The site on this target, a bacterial protein of the DinB superfamily, posed a problem of mixed chemistry. Its helices presented aromatic and aliphatic side chains alongside charged ones, while the neighbouring loops combined hydrophobic residues with exposed backbone. A 64-residue minibinder had to cover the greasy surface without leaving polar groups stranded. Every structure and effect described here comes from computational prediction, and none was measured.

Target sequence: MAEALRELSLSSYPEIAAEIERLERAGYRPLGKWNLGQICKHLNYYFRGSLDGFGFMMPWLARKFWGRPLVMKFLVEGSMRRGQMTAPQSVPKGEVDDAAEIAAAKELLSRLETADSVHPSPLAGELSVEEWKRLHCIHAAHHLSFLVPEEQE

Starting binder: MKKLSKKEYDELLDKISKIFEKAIIEKWLKENGIEANLEEKIEIANKKFSPDMSKEEIRKILLN

Here is the predicted structure of the unmutated complex.
């Protein structure tokens, strides 16, 4: 049986950065396969893609009948289900440089905070700046909820 | 116009997701030249596609 995930609600890019810094500072116990650096590398793929482009799109039938409905469900519910499959390109391969990925995440979150345009989601197609922000917050909260902070709060 | 309950919509979307997830896994294996039996596919996909996707979930997707 999987342990229950902690509840984590994030609503802004600075809140994502603050939670990453908290986990780095306090230490954590992972409930899943990924450590903080690996989670950051995974999130950085999507942060960077939304800012700079992903270089591909899923076929329009997959977007219309699967990808966009799925992403819209995430946005409406404010959560992602456990066990959601991710793109193989976004999966970290083995160990990562944790400090480098954390630093990159903070830099990318700063860029996102001031971005006035974004690129389409390969899965969902066009998303607004605000929709991408909500999606990034939901996505980050999902993965960071697998890390149990060691501070007493 | 179709009027699905939230439960019916979620179940439909879950079924659609498994179809696309299976297709994605199998396409990736084919593109990488990987010939594998079911158990080998499960192990490979477990490493490749999600930190929190269990082997049992992957088995259900592949047998869908």
């Amino acid at each position: 049986m999987a342990e229950a995930l902690r509840e984590l609600s994030l609503s802004s890019y600075p809140e994502i950065a603050a939670e990453i810094e908290r986990l780095e500072r306090a230490g954590y116990r992972p409930l899943g396969k990924w450590n903080l650096g690996q989670i950051c590398k995974h999130l950085n793929y999507y942060f960077r893609g939304s800012l700079d482009g992903f270089g591909f799109m899923m076929p329009w039938l997959a977007r219309k009948f699967w990808g966009r409905p799925l992403v819209m469900k995430f946005l409406v519910e404010g959560s992602m289900r456990r066990g959601q499959m991710t793109a193989p390109q976004s999966v970290p391969k083995g160990e990562v440089d944790d400090a480098a990925e954390i630093a990159a995440a903070k830099e990318l979150l700063s860029r996102l905070e001031t971005a006035d345009s974004v690129h389409p989601s390969p899965l969902a197609g066009e998303l607004s700046v605000e929709e991408w922000k909500r999606l990034h917050c939901i996505h980050a909260a999902h993965h960071l909820s697998f890390l149990v902070p060691e501070e007493q709060e | 116009m179709k009027k699905l309950s939230k439960k019916e919509y979620d179940e439909l979307l879950d079924k659609i997701s498994k179809i696309f997830e299976k297709a994605i896994i199998e396409k990736w294996l084919k593109e990488n030249g990987i010939e594998a039996n079911l158990e080998e596919k499960i192990e490979i996909a477990n490493k490749k596609f999600s930190p929190d996707m269990s082997k049992e979930e992957i088995r259900k997707i592949l047998l869908n």

In the starting model, binder helix 1 ran from target E77 past W66 to M85 and P88, and the binder loop spanning F49 to M53 lay along target residues R82 to T86. Each new design was made by mutating the best binder so far, called the reference, and was compared with it.

Against the target, the K6R/L13E design was predicted to perform worse than the reference. In binder helix 1, K6 had formed a salt bridge with target E77, and L13 had rested on target P69, L70 and K73. The mutant could not be placed reliably, so its contacts were unknown. A carboxylate would be costly to bury against proline and leucine, but either mutation could have contributed.

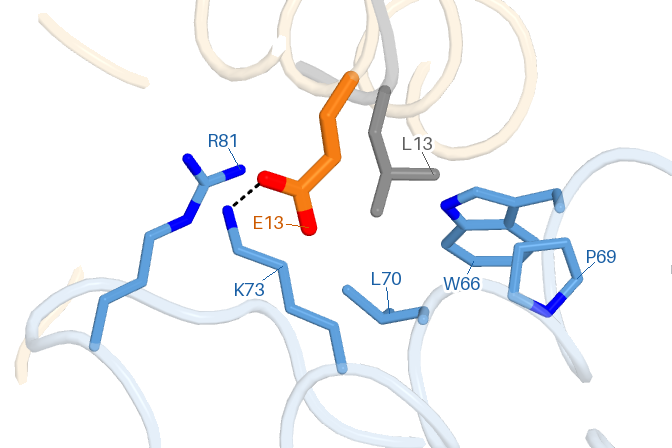
L13E near target P69, L70 and K73, with the old side chain in gray, the new one in orange and target residues in blue. These views use one predicted model apiece and draw its polar contacts as dashes; some don't hold up in repeat predictions, and the text doesn't count them.

With F49I, the binder ended up with far weaker predicted binding, and its position on the target became uncertain. The loop residue F49 had covered target M85 and P88 while making a backbone-to-backbone hydrogen bond with target T86. Isoleucine is hydrophobic too, so the loss suggested a need for the particular size and shape of the phenyl ring.

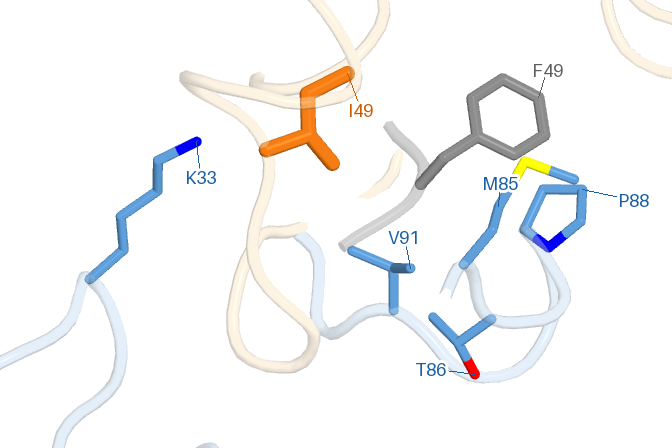
F49I laid onto the earlier design's pose, near target M85, T86 and P88.

For E21Q/P51A, the modelled interface bound better. In binder helix 1, E21 had paired with target R81 and touched target M85. Q21 gave up the salt bridge and lay against both W66 and M85, where a neutral amide may be easier to bury. In the binder loop, A51 kept the proline's contact with target W34 but lost H143. Binder S50 exchanged a hydrogen bond to the backbone of target Q84 for one from its own backbone to target K33, and binder M53 gained contact with Q84. The credit could not be divided, and both mutations entered the reference.

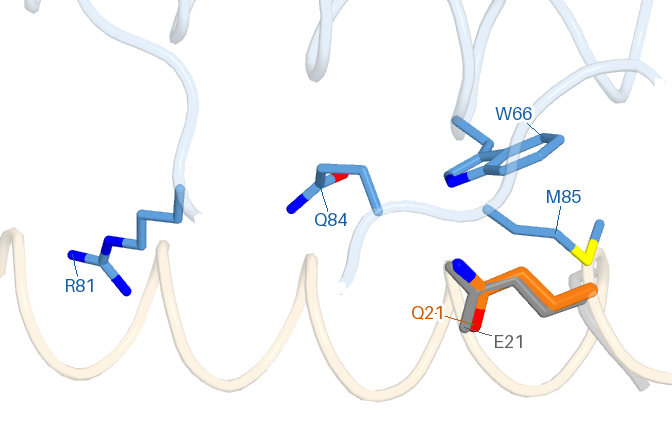
E21Q with target W66, R81, Q84 and M85.

What S50D did to predicted binding was weaken it sharply. The loop serine's backbone hydrogen bond to target K33 disappeared, leaving D50 only grazing that residue, and binder Q21 lost contact with target W66. An acid near a lysine might look attractive, but no salt bridge formed. The loop's fit may have depended on serine's small size and hydroxyl.

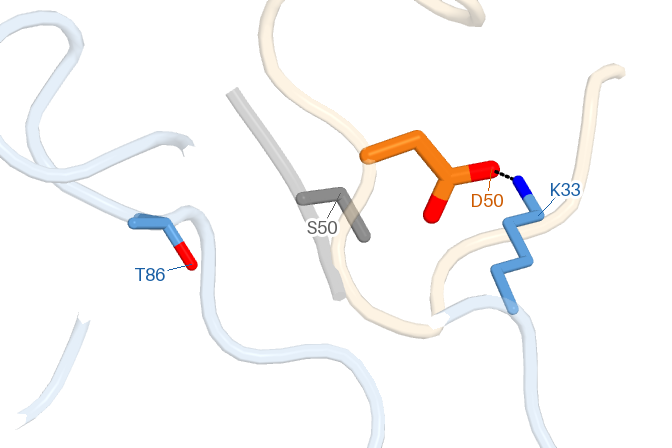
S50D with target K33 and T86.

L29I improved predicted binding and was carried forward. Neither leucine nor isoleucine at this position in binder helix 1 made a lasting contact with the target. An effect on the binder's own packing was possible, but the contacts did not explain the gain.

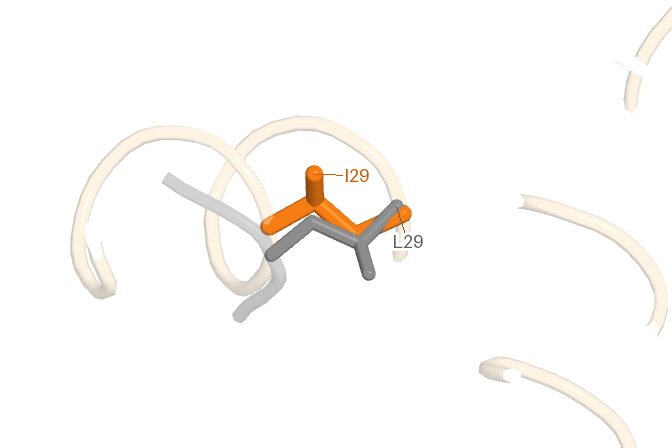
L29I, with no target residue close enough to be drawn.

The S50A/D52E design performed far worse than the reference in the prediction and yielded no dependable binding geometry. Besides the bond from binder S50 to target K33, this loop had relied on D52, which lay against target R82 and F146 and hydrogen-bonded to H142 and the backbone of G83. Glutamate keeps the charge but extends the reach, while alanine removes a hydroxyl. Either could have upset a closely fitted loop.

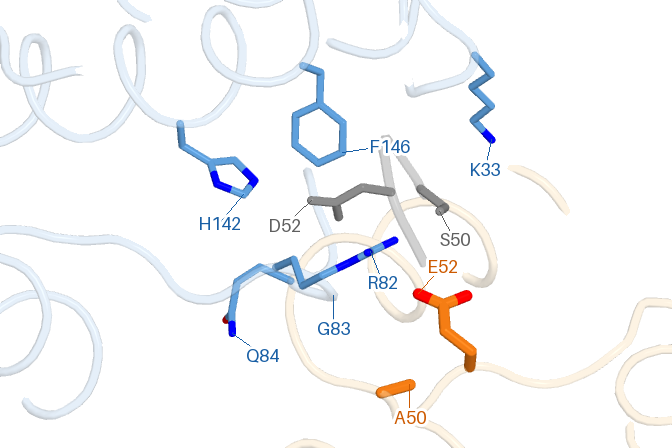
S50A/D52E laid onto the earlier design's pose, near target K33, R82, G83, H142 and F146.

As for L13I/K48E, the binder was expected to bind about as well as before. In helix 1, I13 retained only target P69 of the leucine's three partners. In helix 2, K48E removed a positive charge near target K93, though E48 merely brushed target P88 and V91. Elsewhere, binder D10 met target K73, while binder D52 gained a backbone hydrogen bond and E57 a salt bridge, both with target R82. Gains and losses may have cancelled, and neither mutation was kept.

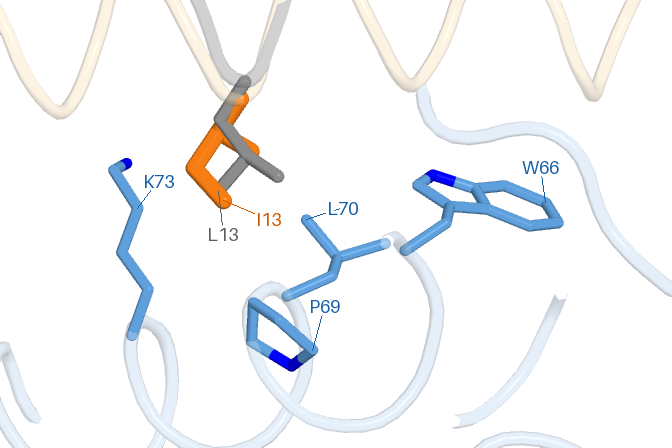
L13I with target W66, P69, L70 and K73.

For S17A/F49I, the computed interface bound far worse and had no trustworthy pose. S17, in binder helix 1, had both touched and hydrogen-bonded to target W66, and alanine has no hydroxyl to offer. However, F49I had already caused a large loss alone, so this design said little about the serine.

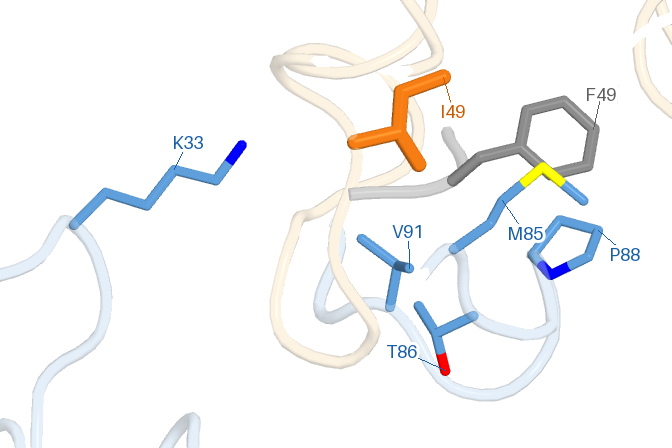
F49I laid onto the earlier design's pose, beside target M85, T86, P88 and V91.

The effect of F49Y/S50W was a steep fall in predicted binding. Both mutations enlarged the binder loop where it had met target M85, T86, P88 and K33, and no clear placement emerged. Crowding was plausible, but with tryptophan introduced next door, the tyrosine could not be judged separately.

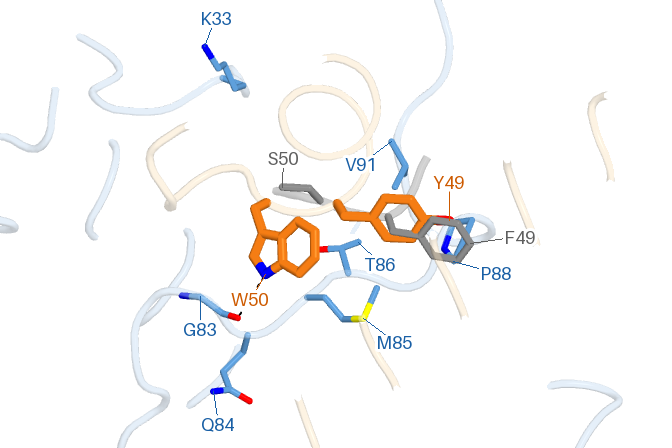
F49Y/S50W with target K33, Q84, M85, T86 and P88.

K6R/L13I weakened predicted binding, although helix 1 changed little in its contacts. Binder R6 preserved the salt bridge with target E77, I13 held target P69 and K73 but lost L70, and binder D10 gained contact with K73. Both designs carrying K6R had now fallen behind, which cast suspicion on arginine. Both had also replaced L13, however, and K48E might have masked a cost of L13I earlier.

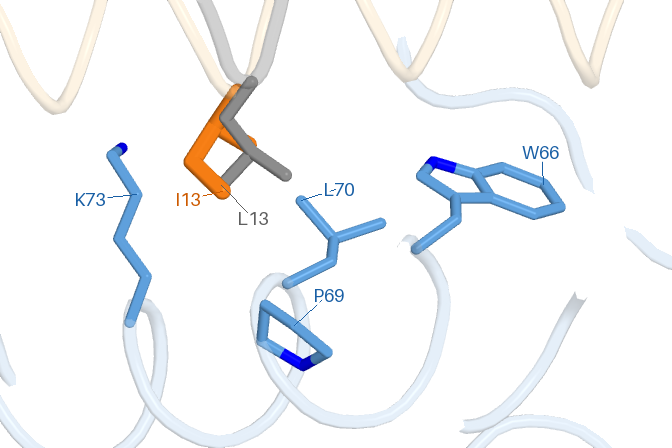
L13I beside target P69, L70 and K73.

Against the target, the N46V design was predicted to do far worse than the reference. N46, in binder helix 2, had hydrogen-bonded to target K33 through its backbone, and the mutant's pose was too uncertain to show what became of that bond. Valine has the same backbone groups, so the contact offered no direct explanation.

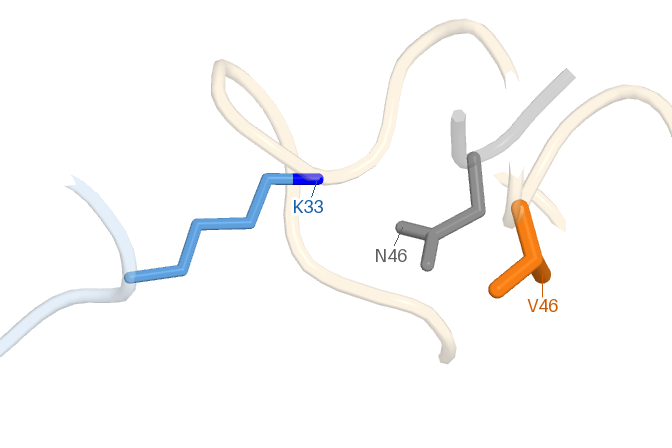
N46V laid onto the earlier design's pose, near target K33.

With A51L/M53N, the binder came out with much weaker modelled binding. In the loop, L51 added target K33 to the existing W34 contact. N53 touched target G83 and hydrogen-bonded to its backbone, but gave up the methionine's contacts with Q84 and M85. Binder I24 also lost target M58 and M85. The new contacts apparently did not repay the lost hydrophobic cover, though the bulkier leucine could also have shifted the loop.

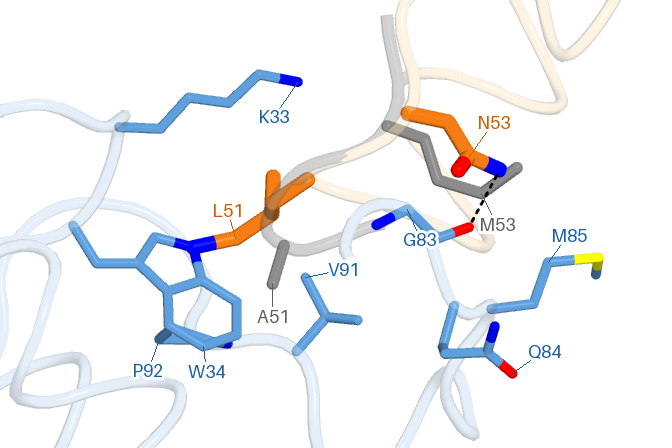
A51L/M53N with target K33, W34, G83, Q84 and M85.

For L38P, the predicted interface was far weaker and the binder's placement unresolved. L38 sat in binder helix 2 and had no persistent target contact. Proline lacks the amide hydrogen used in helical hydrogen bonding and constrains the backbone, so the damage probably came through the binder's fold.

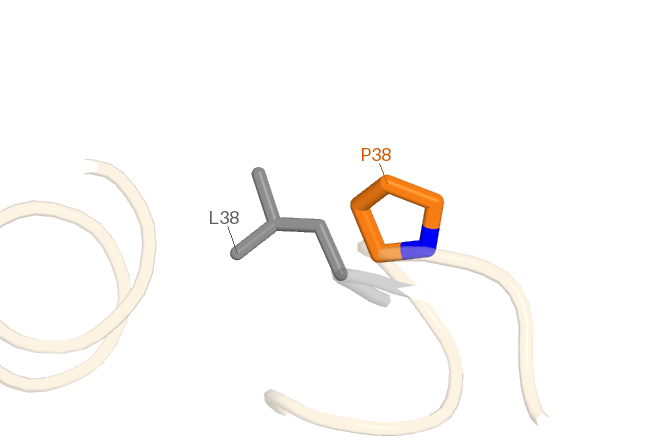
L38P, with no target residue near enough to be shown.

What N46V/I58A did to predicted binding was strengthen it, and both mutations joined the reference. Binder V46 kept the backbone hydrogen bond to target K33, while position 58, in binder helix 3, had no stable target contact before or after. Binder D14 lost a salt bridge with target R81, and binder M53 lost target Q84, so the contacts did not account for the gain. Since N46V alone had fared badly on the same reference, I58A made the difference in this pairing, perhaps by changing how the binder's helices packed. It was never tested alone.

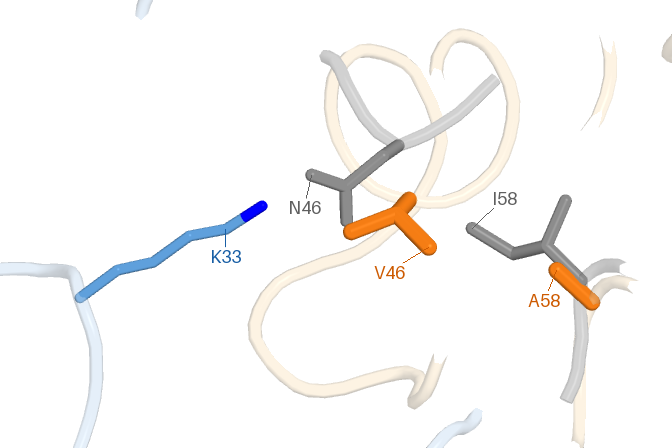
N46V/I58A, with target K33 drawn.

F20Y/F49M greatly weakened predicted binding and left no reliable pose. F20, in binder helix 1, had sat against target A62 and W66, a largely nonpolar spot where an added hydroxyl might lack a partner. Methionine at binder position 49 removed the ring from target M85 and P88. That fitted the earlier losses there, although the two effects were not separable.

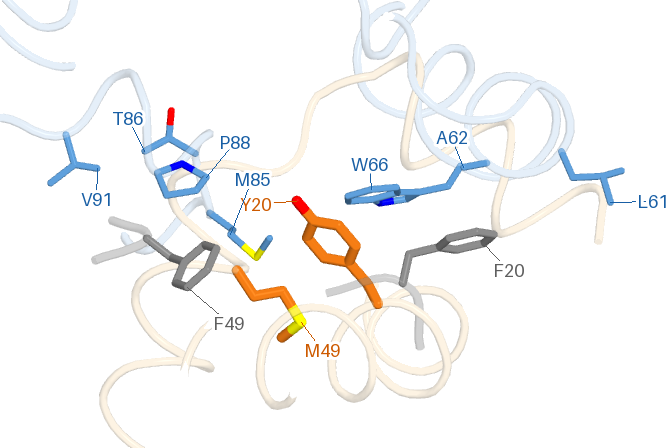
F20Y/F49M laid onto the earlier design's pose, near target A62, W66, M85 and P88.

The Y9F/S50F design was modelled as performing far below the reference, with no well-defined position on the target. Y9, in binder helix 1, had only skimmed target P69, whereas S50 had tied the binder loop to target K33 through its backbone. The serine replacement was the likelier cause, given the losses in the other designs that altered it.

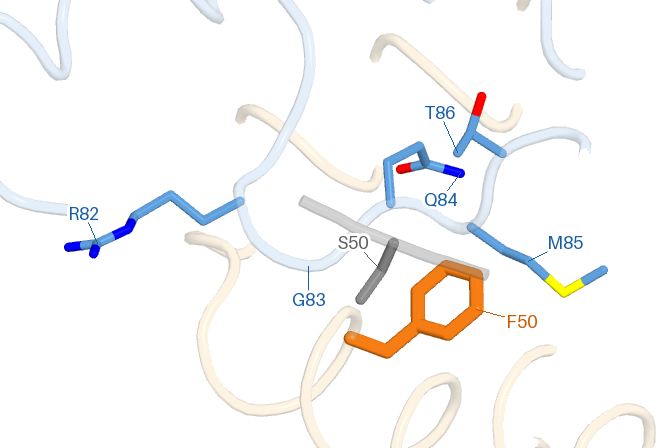
S50F laid onto the earlier design's pose, near target R82 to T86.

As for Y9R/K48F, the binder ended up with weaker predicted binding. R9 lost the tyrosine's faint contact between binder helix 1 and target P69. In helix 2, F48 reached target P88 and V91 only marginally, as the lysine had, so its ring found little to cover. Binder S50 regained a hydrogen bond to the backbone of target Q84. These small shifts did not clearly explain the decline.

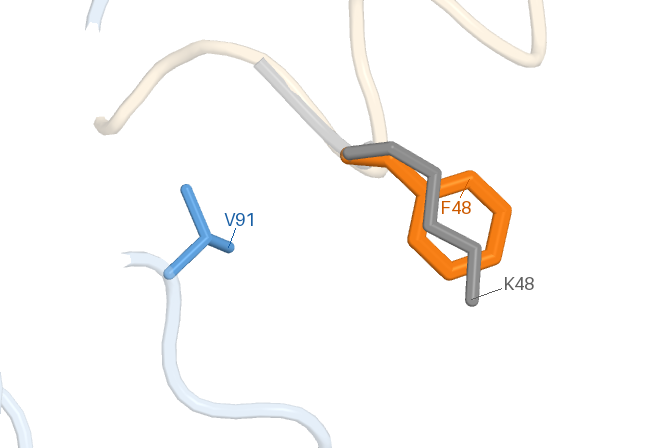
K48F with target V91.

The best design overall was therefore E21Q/L29I/N46V/P51A/I58A. It was predicted to bind far better than the starting binder, with a confidently modelled interface.

Final binder: MKKLSKKEYDELLDKISKIFQKAIIEKWIKENGIEANLEEKIEIAVKKFSADMSKEEARKILLN

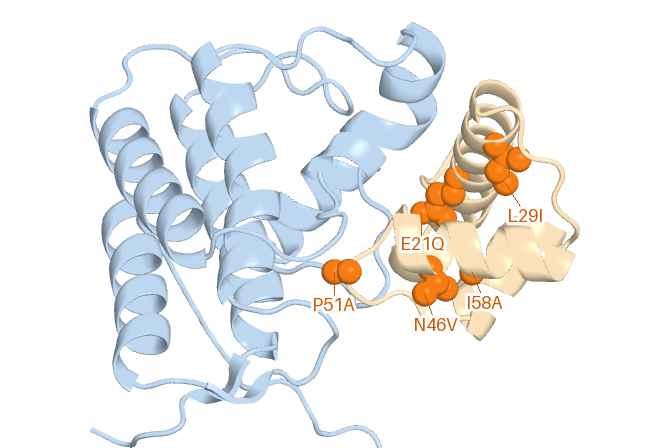
The final complex, with the target in pale blue, the binder in pale orange and the side chains that differ from the start as orange spheres.

Taken together, the predictions favored mostly hydrophobic cover for target W66, M85 and P88. Binder helix 1 supplied it through I16, F20, I24, I25 and W28, with S17 hydrogen-bonding to W66 and a neutral Q21 lying against W66 and M85. Nearer its start, the helix placed L13 on target P69 and K73, and paired K6 with target E77 and D10 with target K73. Several of these positions were never varied, so their support came from modelled contacts only.

The binder loop appeared least tolerant. The predictions favored phenylalanine at 49 over target M85 and P88, serine at 50 by K33, a small residue at 51 on W34, aspartate at 52 against R82, G83 and F146, and methionine at 53 on M85. The evidence was firmest for F49 and S50, each of which was also mutated alone. Away from the interface, the predictions favored I29, and A58 as a partner for V46. They argued against proline at binder position 38, V46 without A58 and, less certainly, an acid at 13, arginine at 6, or added bulk in the loop.